Engineer: The target is a hemerythrin HHE cation binding domain-containing protein from Nocardiopsaceae, possibly just one domain of it.

Target sequence: MAKDAITLITRDHREMEKLFDRLENERDQRPALLDEVEAMFIAHSRAEEDEVYPVVVRTTGEVPQVRHSAEEHQEAEKLLGRLRECEPDSDTFDERLREFVDAVKHHVEEEESEILPALKRAVGAKRVTELGDAFSRRRAEELEKFDPASSSIPKQRLYEQARHLNVPNRSKMTKEELAEAVQEAKQH

Starting minibinder, 68 residues: DRREIRRFLRRFAFYLKIVPPDEYEELFEETYSYAKENMDLSPRERRRVYRYMRRLIAIAARRYLRAR

This is the structural model for those sequences.
Amino acid sequence: MAKDAITLITRDHREMEKLFDRLENERDQRPALLDEVEAMFIAHSRAEEDEVYPVVVRTTGEVPQVRHSAEEHQEAEKLLGRLRECEPDSDTFDERLREFVDAVKHHVEEEESEILPALKRAVGAKRVTELGDAFSRRRAEELEKFDPASSSIPKQRLYEQARHLNVPNRSKMTKEELAEAVQEAKQH
Amino acid sequence: DRREIRRFLRRFAFYLKIVPPDEYEELFEETYSYAKENMDLSPRERRRVYRYMRRLIAIAARRYLRAR
Repeated sequence: MAKDAITLITRDHREMEKLFDRLENERDQRPALLDEVEAMFIAHSRAEEDEVYPVVVRTTGEVPQVRHSAEEHQEAEKLLGRLRECEPDSDTFDERLREFVDAVKHHVEEEESEILPALKRAVGAKRVTELGDAFSRRRAEELEKFDPASSSIPKQRLYEQARHLNVPNRSKMTKEELAEAVQEAKQH
Repeated sequence: DRREIRRFLRRFAFYLKIVPPDEYEELFEETYSYAKENMDLSPRERRRVYRYMRRLIAIAARRYLRAR
């Protein structure tokens, strides 16, 4: 059971790849799958930028490489936004999905082949475990903003989750009613 | 727009975490020039962005001193 930052980051990458496969193959689930992908990608990226990347810079001196990696996060985030704007059952969606997936896979390949090995060489096992704890904490904080059971979720995001799950009468619901309905819908 | 400005300020805050304080002014100038040239900011938005960027520098400088 691995708790170090490198193992945790790599695990997220494999989970995102599974979600990408589902997005390609489960057309009628795409709106809800995009909500899952957004939550995982944003929480992962914020945790890397806040807790891991500064340590990479301090220990390796690779400022341009780390800036590039963070810029790839923002580019992928913009591509995800464009993907959400189009009809899920359309050629445009398929094209934008490929662009988004390719951007994330390119970023993952660079990170796993360059940034993470450099970090591993530069710091000891205790430090990598401490980074894993920091990464996990920051990731969980960001995930709360997507969690229908958390008071941290904005009502607008909760409404979009309800819409993507086809919750009826959602326009008439309070935030608390939306949260209950979304949680119930996810259990099916 | 507000989302673009928020993304920009988040990026600037991140850059401040990875460069030393003696590079903050160069980073500010490069990044603020980018915003002026590429973000279609109104005069009011430019001044607000400028003030927030200076605030972020002050916060970053204080955090750096505490970490010492």

Where does it sit?

Analyst: Its first helix lies across target helices, meeting a nonpolar patch of Y53, V57, V66 and A70 bordered by charged and polar side chains. All structures and binding effects here are calculated, and only experiments could confirm them.

Engineer: Mutations refer to the binder, and the baseline is the best design so far. Take F14W+Y15I. F14 rests against target E49, Y53, V66 and A70, while Y15 lies along target R67 and hydrogen-bonds to E71.

Analyst: The predicted effect is negative. No reliable binding arrangement emerges, so there are no new contacts to read. Tryptophan may crowd the patch, and isoleucine cannot make tyrosine's hydrogen bond.

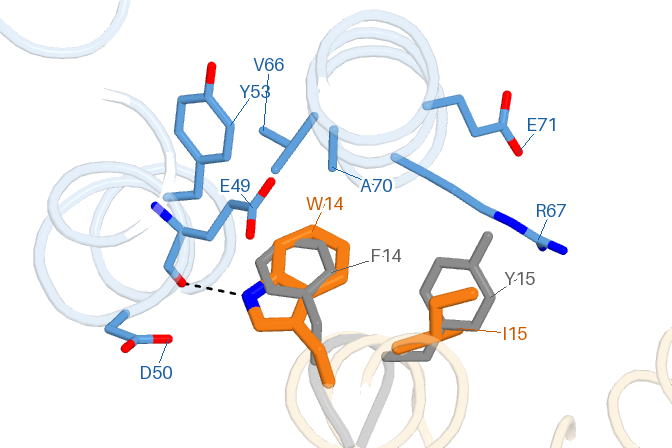
F14W+Y15I near target Y53, V66, R67 and E71, with old side chains gray, new ones orange and target residues blue. In every panel, a dashed line is a polar contact in that particular model; a bond that most other predictions lack is treated as absent in the text.

Engineer: What about R11N+Y15F? R11 touches and hydrogen-bonds to target Q74, and Y15 meets target R67 and E71.

Analyst: It underperforms in silico, and its placement is uncertain. Asparagine is shorter and phenylalanine lacks the hydroxyl, so the mutant may give up both hydrogen bonds with nothing in return.

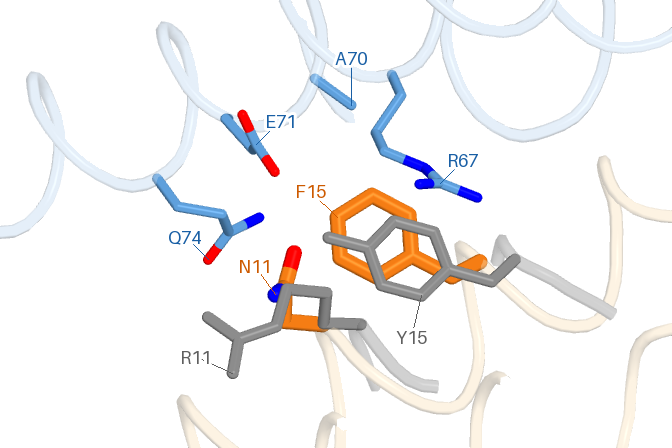
R11N+Y15F beside target R67, A70, E71 and Q74.

Engineer: R10K+F14L? R10 forms a salt bridge with target E77 and lies against the like-charged target R46. F14 covers the nonpolar patch.

Analyst: That mutant is inferior by the score, with no dependable docking. Both mutations keep the general chemistry, so shape may matter, though either could be responsible.

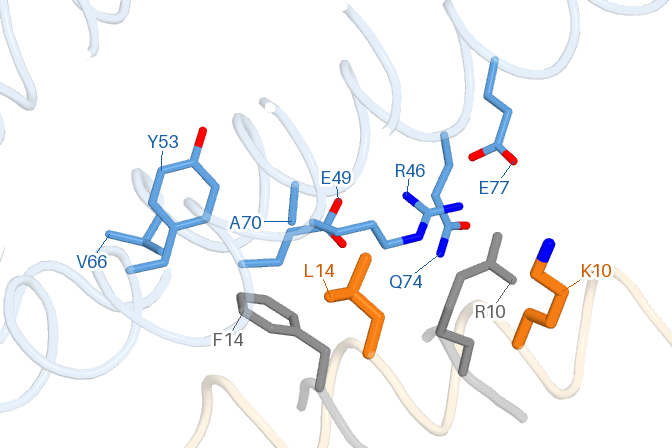
R10K+F14L with target R46, E49, Y53 and E77.

Engineer: In R7S+F14H, the old R7 has a backbone hydrogen bond with target Q74, and F14 again leaves the patch.

Analyst: The effect is predicted to be negative, and the binder's position is unresolved. Histidine keeps a ring but is smaller and more polar, plausibly a poorer partner for target V66 and A70.

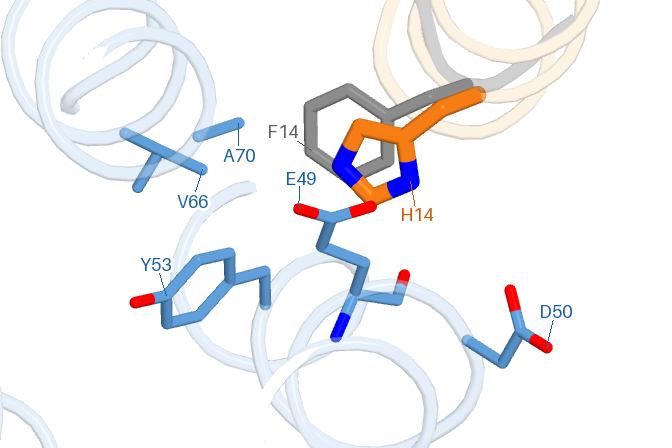
F14H overlaid on the baseline's pose, near target E49, Y53, V66 and A70.

Engineer: R10K+F14Y+Y15M changes the residues facing target R46 and E77, the patch, and target R67 and E71, respectively.

Analyst: In silico it underperforms, again without a trustworthy arrangement. Tyrosine's hydroxyl might be awkward to bury, but the mutations cannot be separated. The starting design remains the baseline.

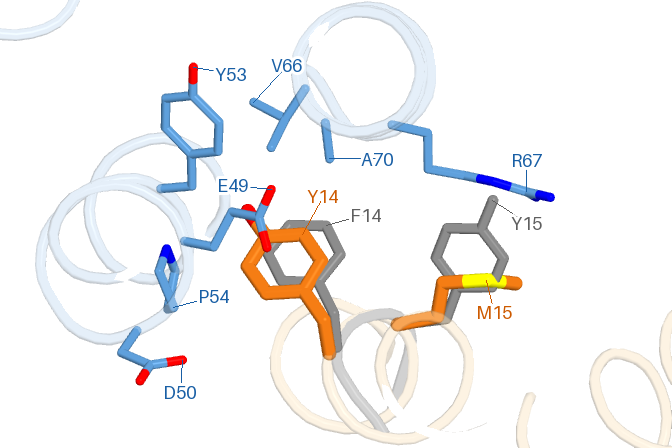
F14Y+Y15M overlaid on the baseline's pose, near target Y53, V66 and R67.

Engineer: And F8A+L27V? Neither old residue has a consistent contact with the target.

Analyst: The predicted effect is positive, and this becomes the baseline. The new residues stay clear of the target too, but binder E30 gains a salt bridge with target R67. Smaller side chains may let the binder's helices settle differently.

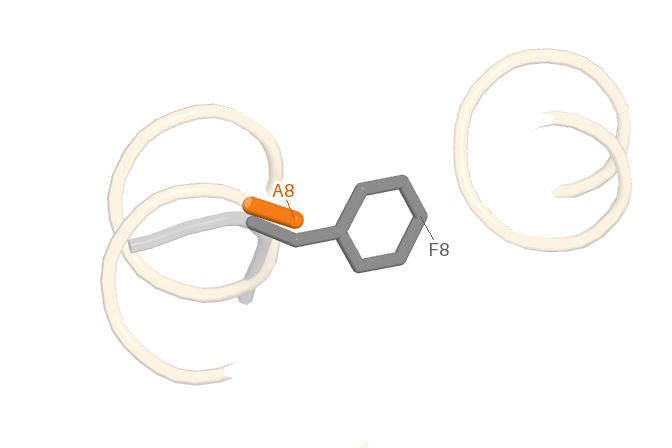
F8A, with no target residue near enough to draw.

Engineer: R11L+Y15L replaces the residues that hydrogen-bond to target Q74 and E71.

Analyst: It outperforms the baseline in silico by a wide margin and is carried forward. L11 nestles against target A70, E71 and Q74, and L15 keeps contact with R67. Binder R7 now lies along target Q74 and E77, and binder R3 pairs with target E85. Charged side chains have nonpolar stems, and fitting leucines against them apparently outweighs the lost hydrogen bonds.

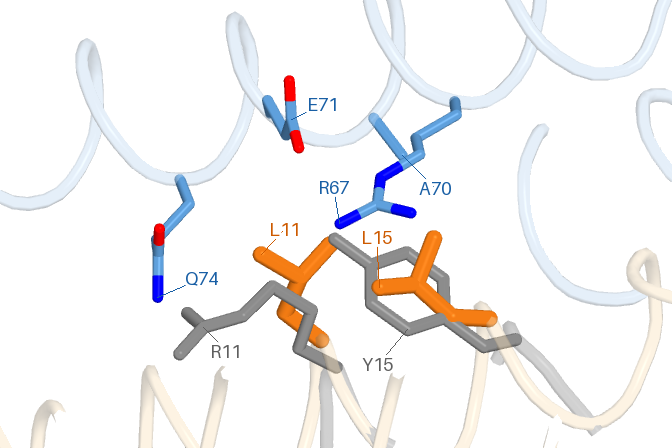
R11L+Y15L against target R67, A70, E71 and Q74.

Engineer: How does F14K+E30S fare? F14 sits on the patch, and E30 pairs with target R67.

Analyst: It is far inferior by the score. The binder shifts, and its R7 stops lying along target Q74 and E77. K14 forms a salt bridge with target E49 but approaches the positive R46 and leaves Y53, V66 and A70. S30 holds target R67 by a hydrogen bond only. A new ion pair seems poor compensation for the ring's coverage.

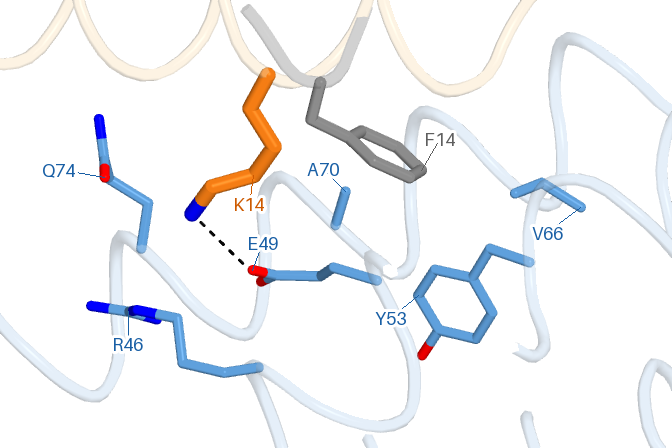
F14K among target R46, E49, Y53, V66 and A70.

Engineer: Consider R7I+L11H+D22G+T31Q. R7 runs along target Q74, E77 and K78, and L11 meets target A70, E71 and Q74. D22 and T31 make no lasting contact.

Analyst: This one is superior by the score and becomes the baseline. I7 and H11 press on the same neighbours as their predecessors, G22 stays away, and Q31 grazes target R67. Binder R3 switches from target E85 to E38. Isoleucine may suit those side-chain stems while removing a positive charge near target K78, but no single mutation can take credit.

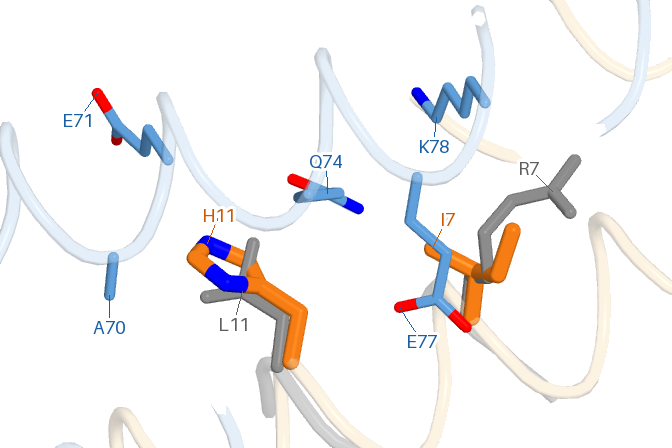
R7I+L11H beside target A70, E71, Q74, E77 and K78.

Engineer: R2A+R46L+L65R? Here R46 is the binder's own, and none of these residues engages the target.

Analyst: The predicted effect is about neutral. The replacements also stay off the interface, and the baseline stands.

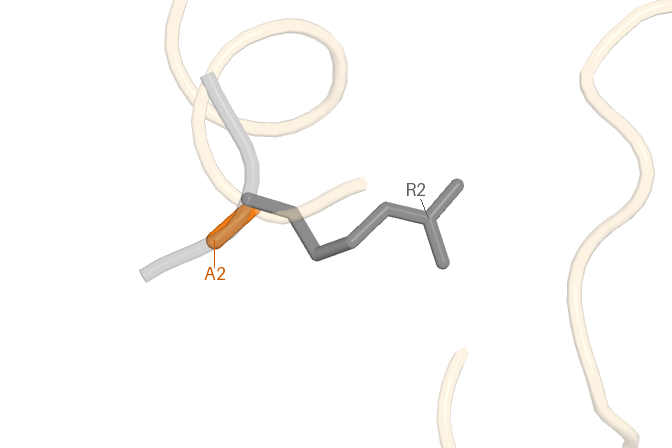
R2A, with no target residue within drawing range.

Engineer: R62A+Y64H alters the binder's third helix, at positions without regular target contact.

Analyst: It is roughly level by the score and is not kept. Neither new residue reaches the target, which probably explains the tolerance.

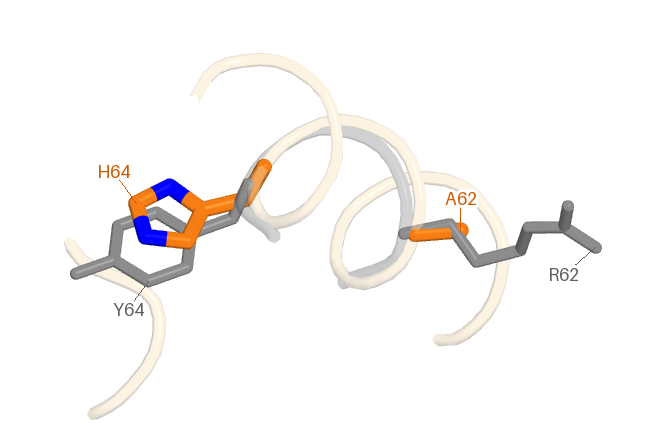
R62A+Y64H, with no target residue close enough to show.

Engineer: Take I7D+F14V+K17H+E30Y. I7 lies on target Q74, E77 and K78, and F14 on the patch. K17 and E30 form salt bridges with target D50 and R67, respectively.

Analyst: The mutant underperforms in silico. The binder moves and both salt bridges disappear. D7 sits near the like-charged target E77, V14 keeps only target E49, and Y30 just brushes target R67 and E71. Charge repulsion and an uncovered patch could both contribute.

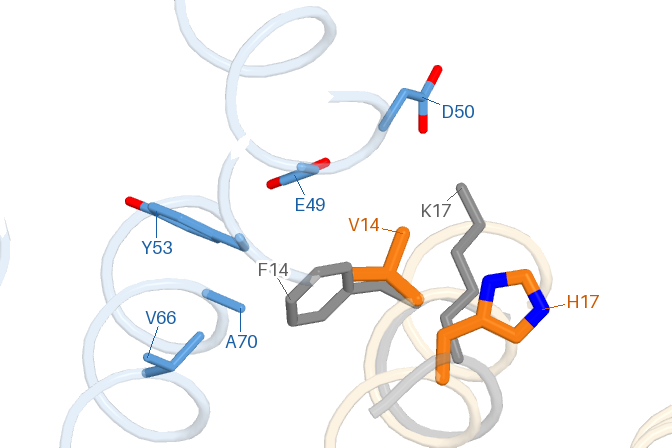
F14V+K17H near target E49, D50, Y53, V66 and A70.

Engineer: What of A8K+H11L+L15Y+R68Q? A8 skims target Q74, H11 meets target A70, E71 and Q74, L15 rests on target R67, and R68 is off the interface.

Analyst: Its predicted effect is negative. Y15 regains the hydrogen bond to target E71, but L11 does not pack against that residue, and binder R3 loses target E38. K8 and Q68 change little. Leucine at 11 served well earlier, so the combination may be the problem, and the hydrogen bond does not rescue it.

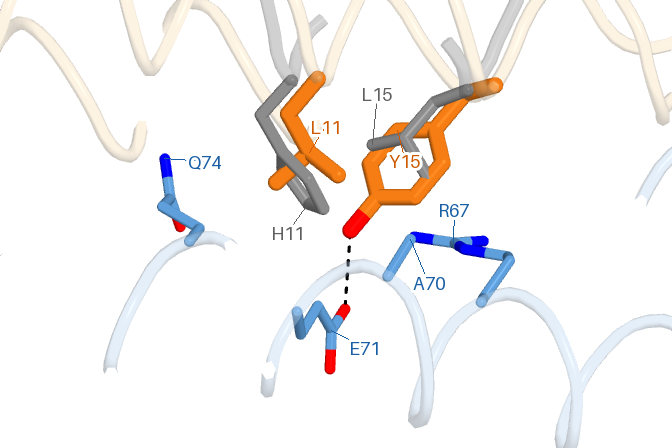
H11L+L15Y with target R67, A70, E71 and Q74.

Engineer: In R3W+Y34K+A61E, the old R3 pairs with target E38 and touches G81, Y34 hydrogen-bonds to target K78, and A61 has no target partner.

Analyst: It outperforms in silico and becomes the baseline. W3 spreads over target K78, G81, R82 and E85, hydrogen-bonding to E85. Glycine has no side chain, so it likely leaves room for the broad ring. K34 only grazes target E71, E61 stays clear, and binder E4 comes near the like-charged target E85. Tryptophan is the likeliest contributor, though it is not tested alone.

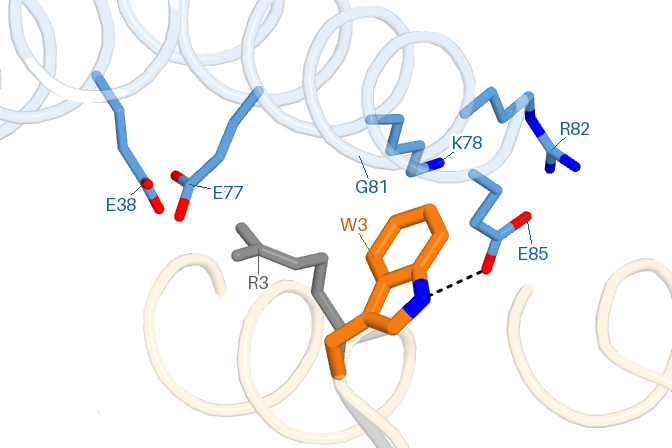
R3W by target K78, G81, R82 and E85.

Engineer: R10N+H11Q? R10 lies against target R46 and now pairs with target E49. H11 meets target A70, E71 and Q74.

Analyst: By the score, it is inferior. N10 loses the salt bridge and hardly reaches target R46, Q11 keeps only target Q74, and binder F14 loses target V66. These polar amides seem to fill the middle of the interface less well.

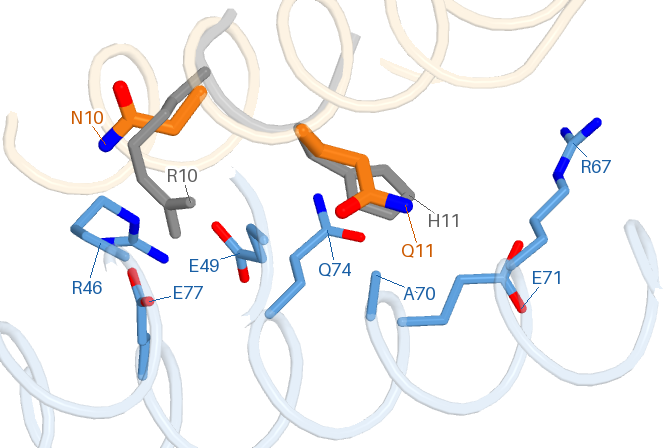
R10N+H11Q near target R46, E49, A70, E71 and Q74.

Engineer: I7H+I18Y replaces the isoleucine on target Q74, E77 and K78 and the one on target V57 and R67.

Analyst: The predicted effect is strongly negative, with no credible docked arrangement. Rings may fit badly where compact branched side chains sat, but without contacts that is conjecture.

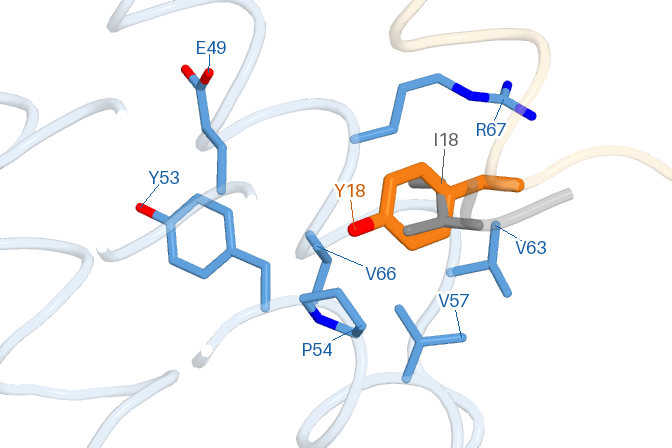
I18Y near target Y53, P54, V57 and R67.

Engineer: I7K+I18V+Q31M+K34R changes those same isoleucines, plus Q31 and K34, which lightly touch target R67 and E71, respectively.

Analyst: It underperforms badly in silico. K7 scarcely meets target Q74 and E77, and binder W3 lifts off target K78, G81 and R82. V18 sits on target P54 and V57, while M31 still grazes target R67. R34 pairs with target E71 but approaches the positive R67. I suspect I7 helps seat the end of the helix that carries W3.

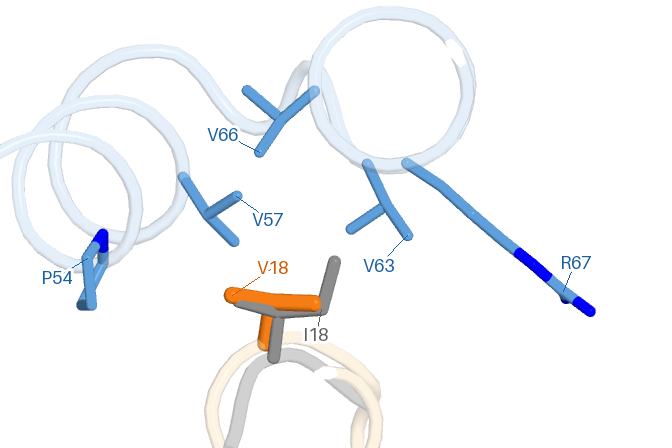
I18V beside target P54, V57 and R67.

Engineer: And L15F+E30M? Both old residues meet target R67, L15 by packing and E30 through a salt bridge.

Analyst: The mutant is greatly inferior by the score. F15 extends over target R67, A70 and E71, but binder H11 loses target A70 and E71, and binder I7 loses target Q74. M30 leaves the interface. The ring may displace its neighbour, and the missing salt bridge may add to the cost.

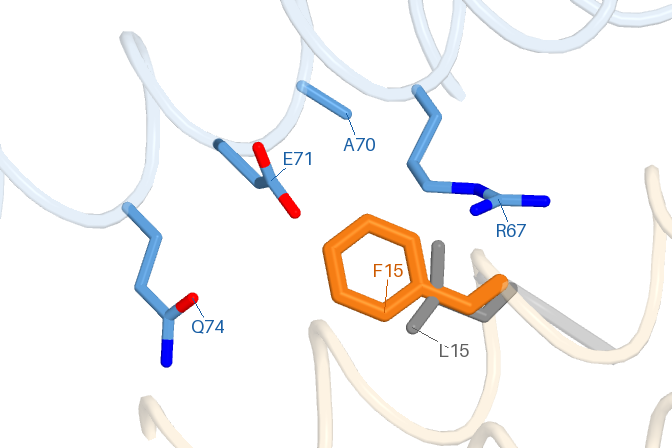
L15F against target R67, A70, E71 and Q74.

Engineer: Which design comes out best overall?

Analyst: The one carrying R3W+R7I+F8A+R11H+Y15L+D22G+L27V+T31Q+Y34K+A61E. It is far superior to the start by the score, and its modelled interface is confident.

Final sequence: DRWEIRIALRHFAFLLKIVPPGEYEEVFEEQYSKAKENMDLSPRERRRVYRYMRRLIAIAERRYLRAR

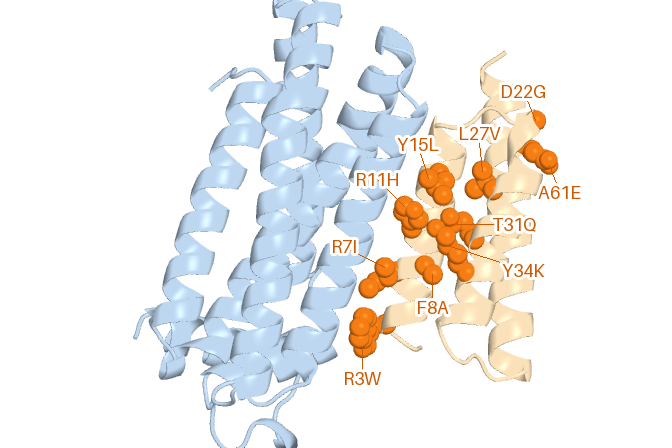
The final complex, with the target pale blue, the binder pale orange and side chains that differ from the start as orange spheres.

Engineer: So what does this target want from a binder?

Analyst: The predictions favor a first helix with a closely fitting, largely nonpolar face. That means a broad ring at binder position 3 over target G81, isoleucine at 7 along target Q74, E77 and K78, and histidine or leucine at 11 by target A70. It continues with phenylalanine at 14 on target Y53, V66 and A70, leucine at 15 against target R67, and isoleucine at 18 on target V57. Around that face, they favor binder R10, K17 and E30 pairing with target E49, D50 and R67, respectively.

They disfavor replacing binder F14, putting aspartate, lysine or histidine at 7, placing aromatic rings at 15 or 18, and giving up packing for an extra polar bond. Every mutant combines mutations, so each single-position preference is an inference.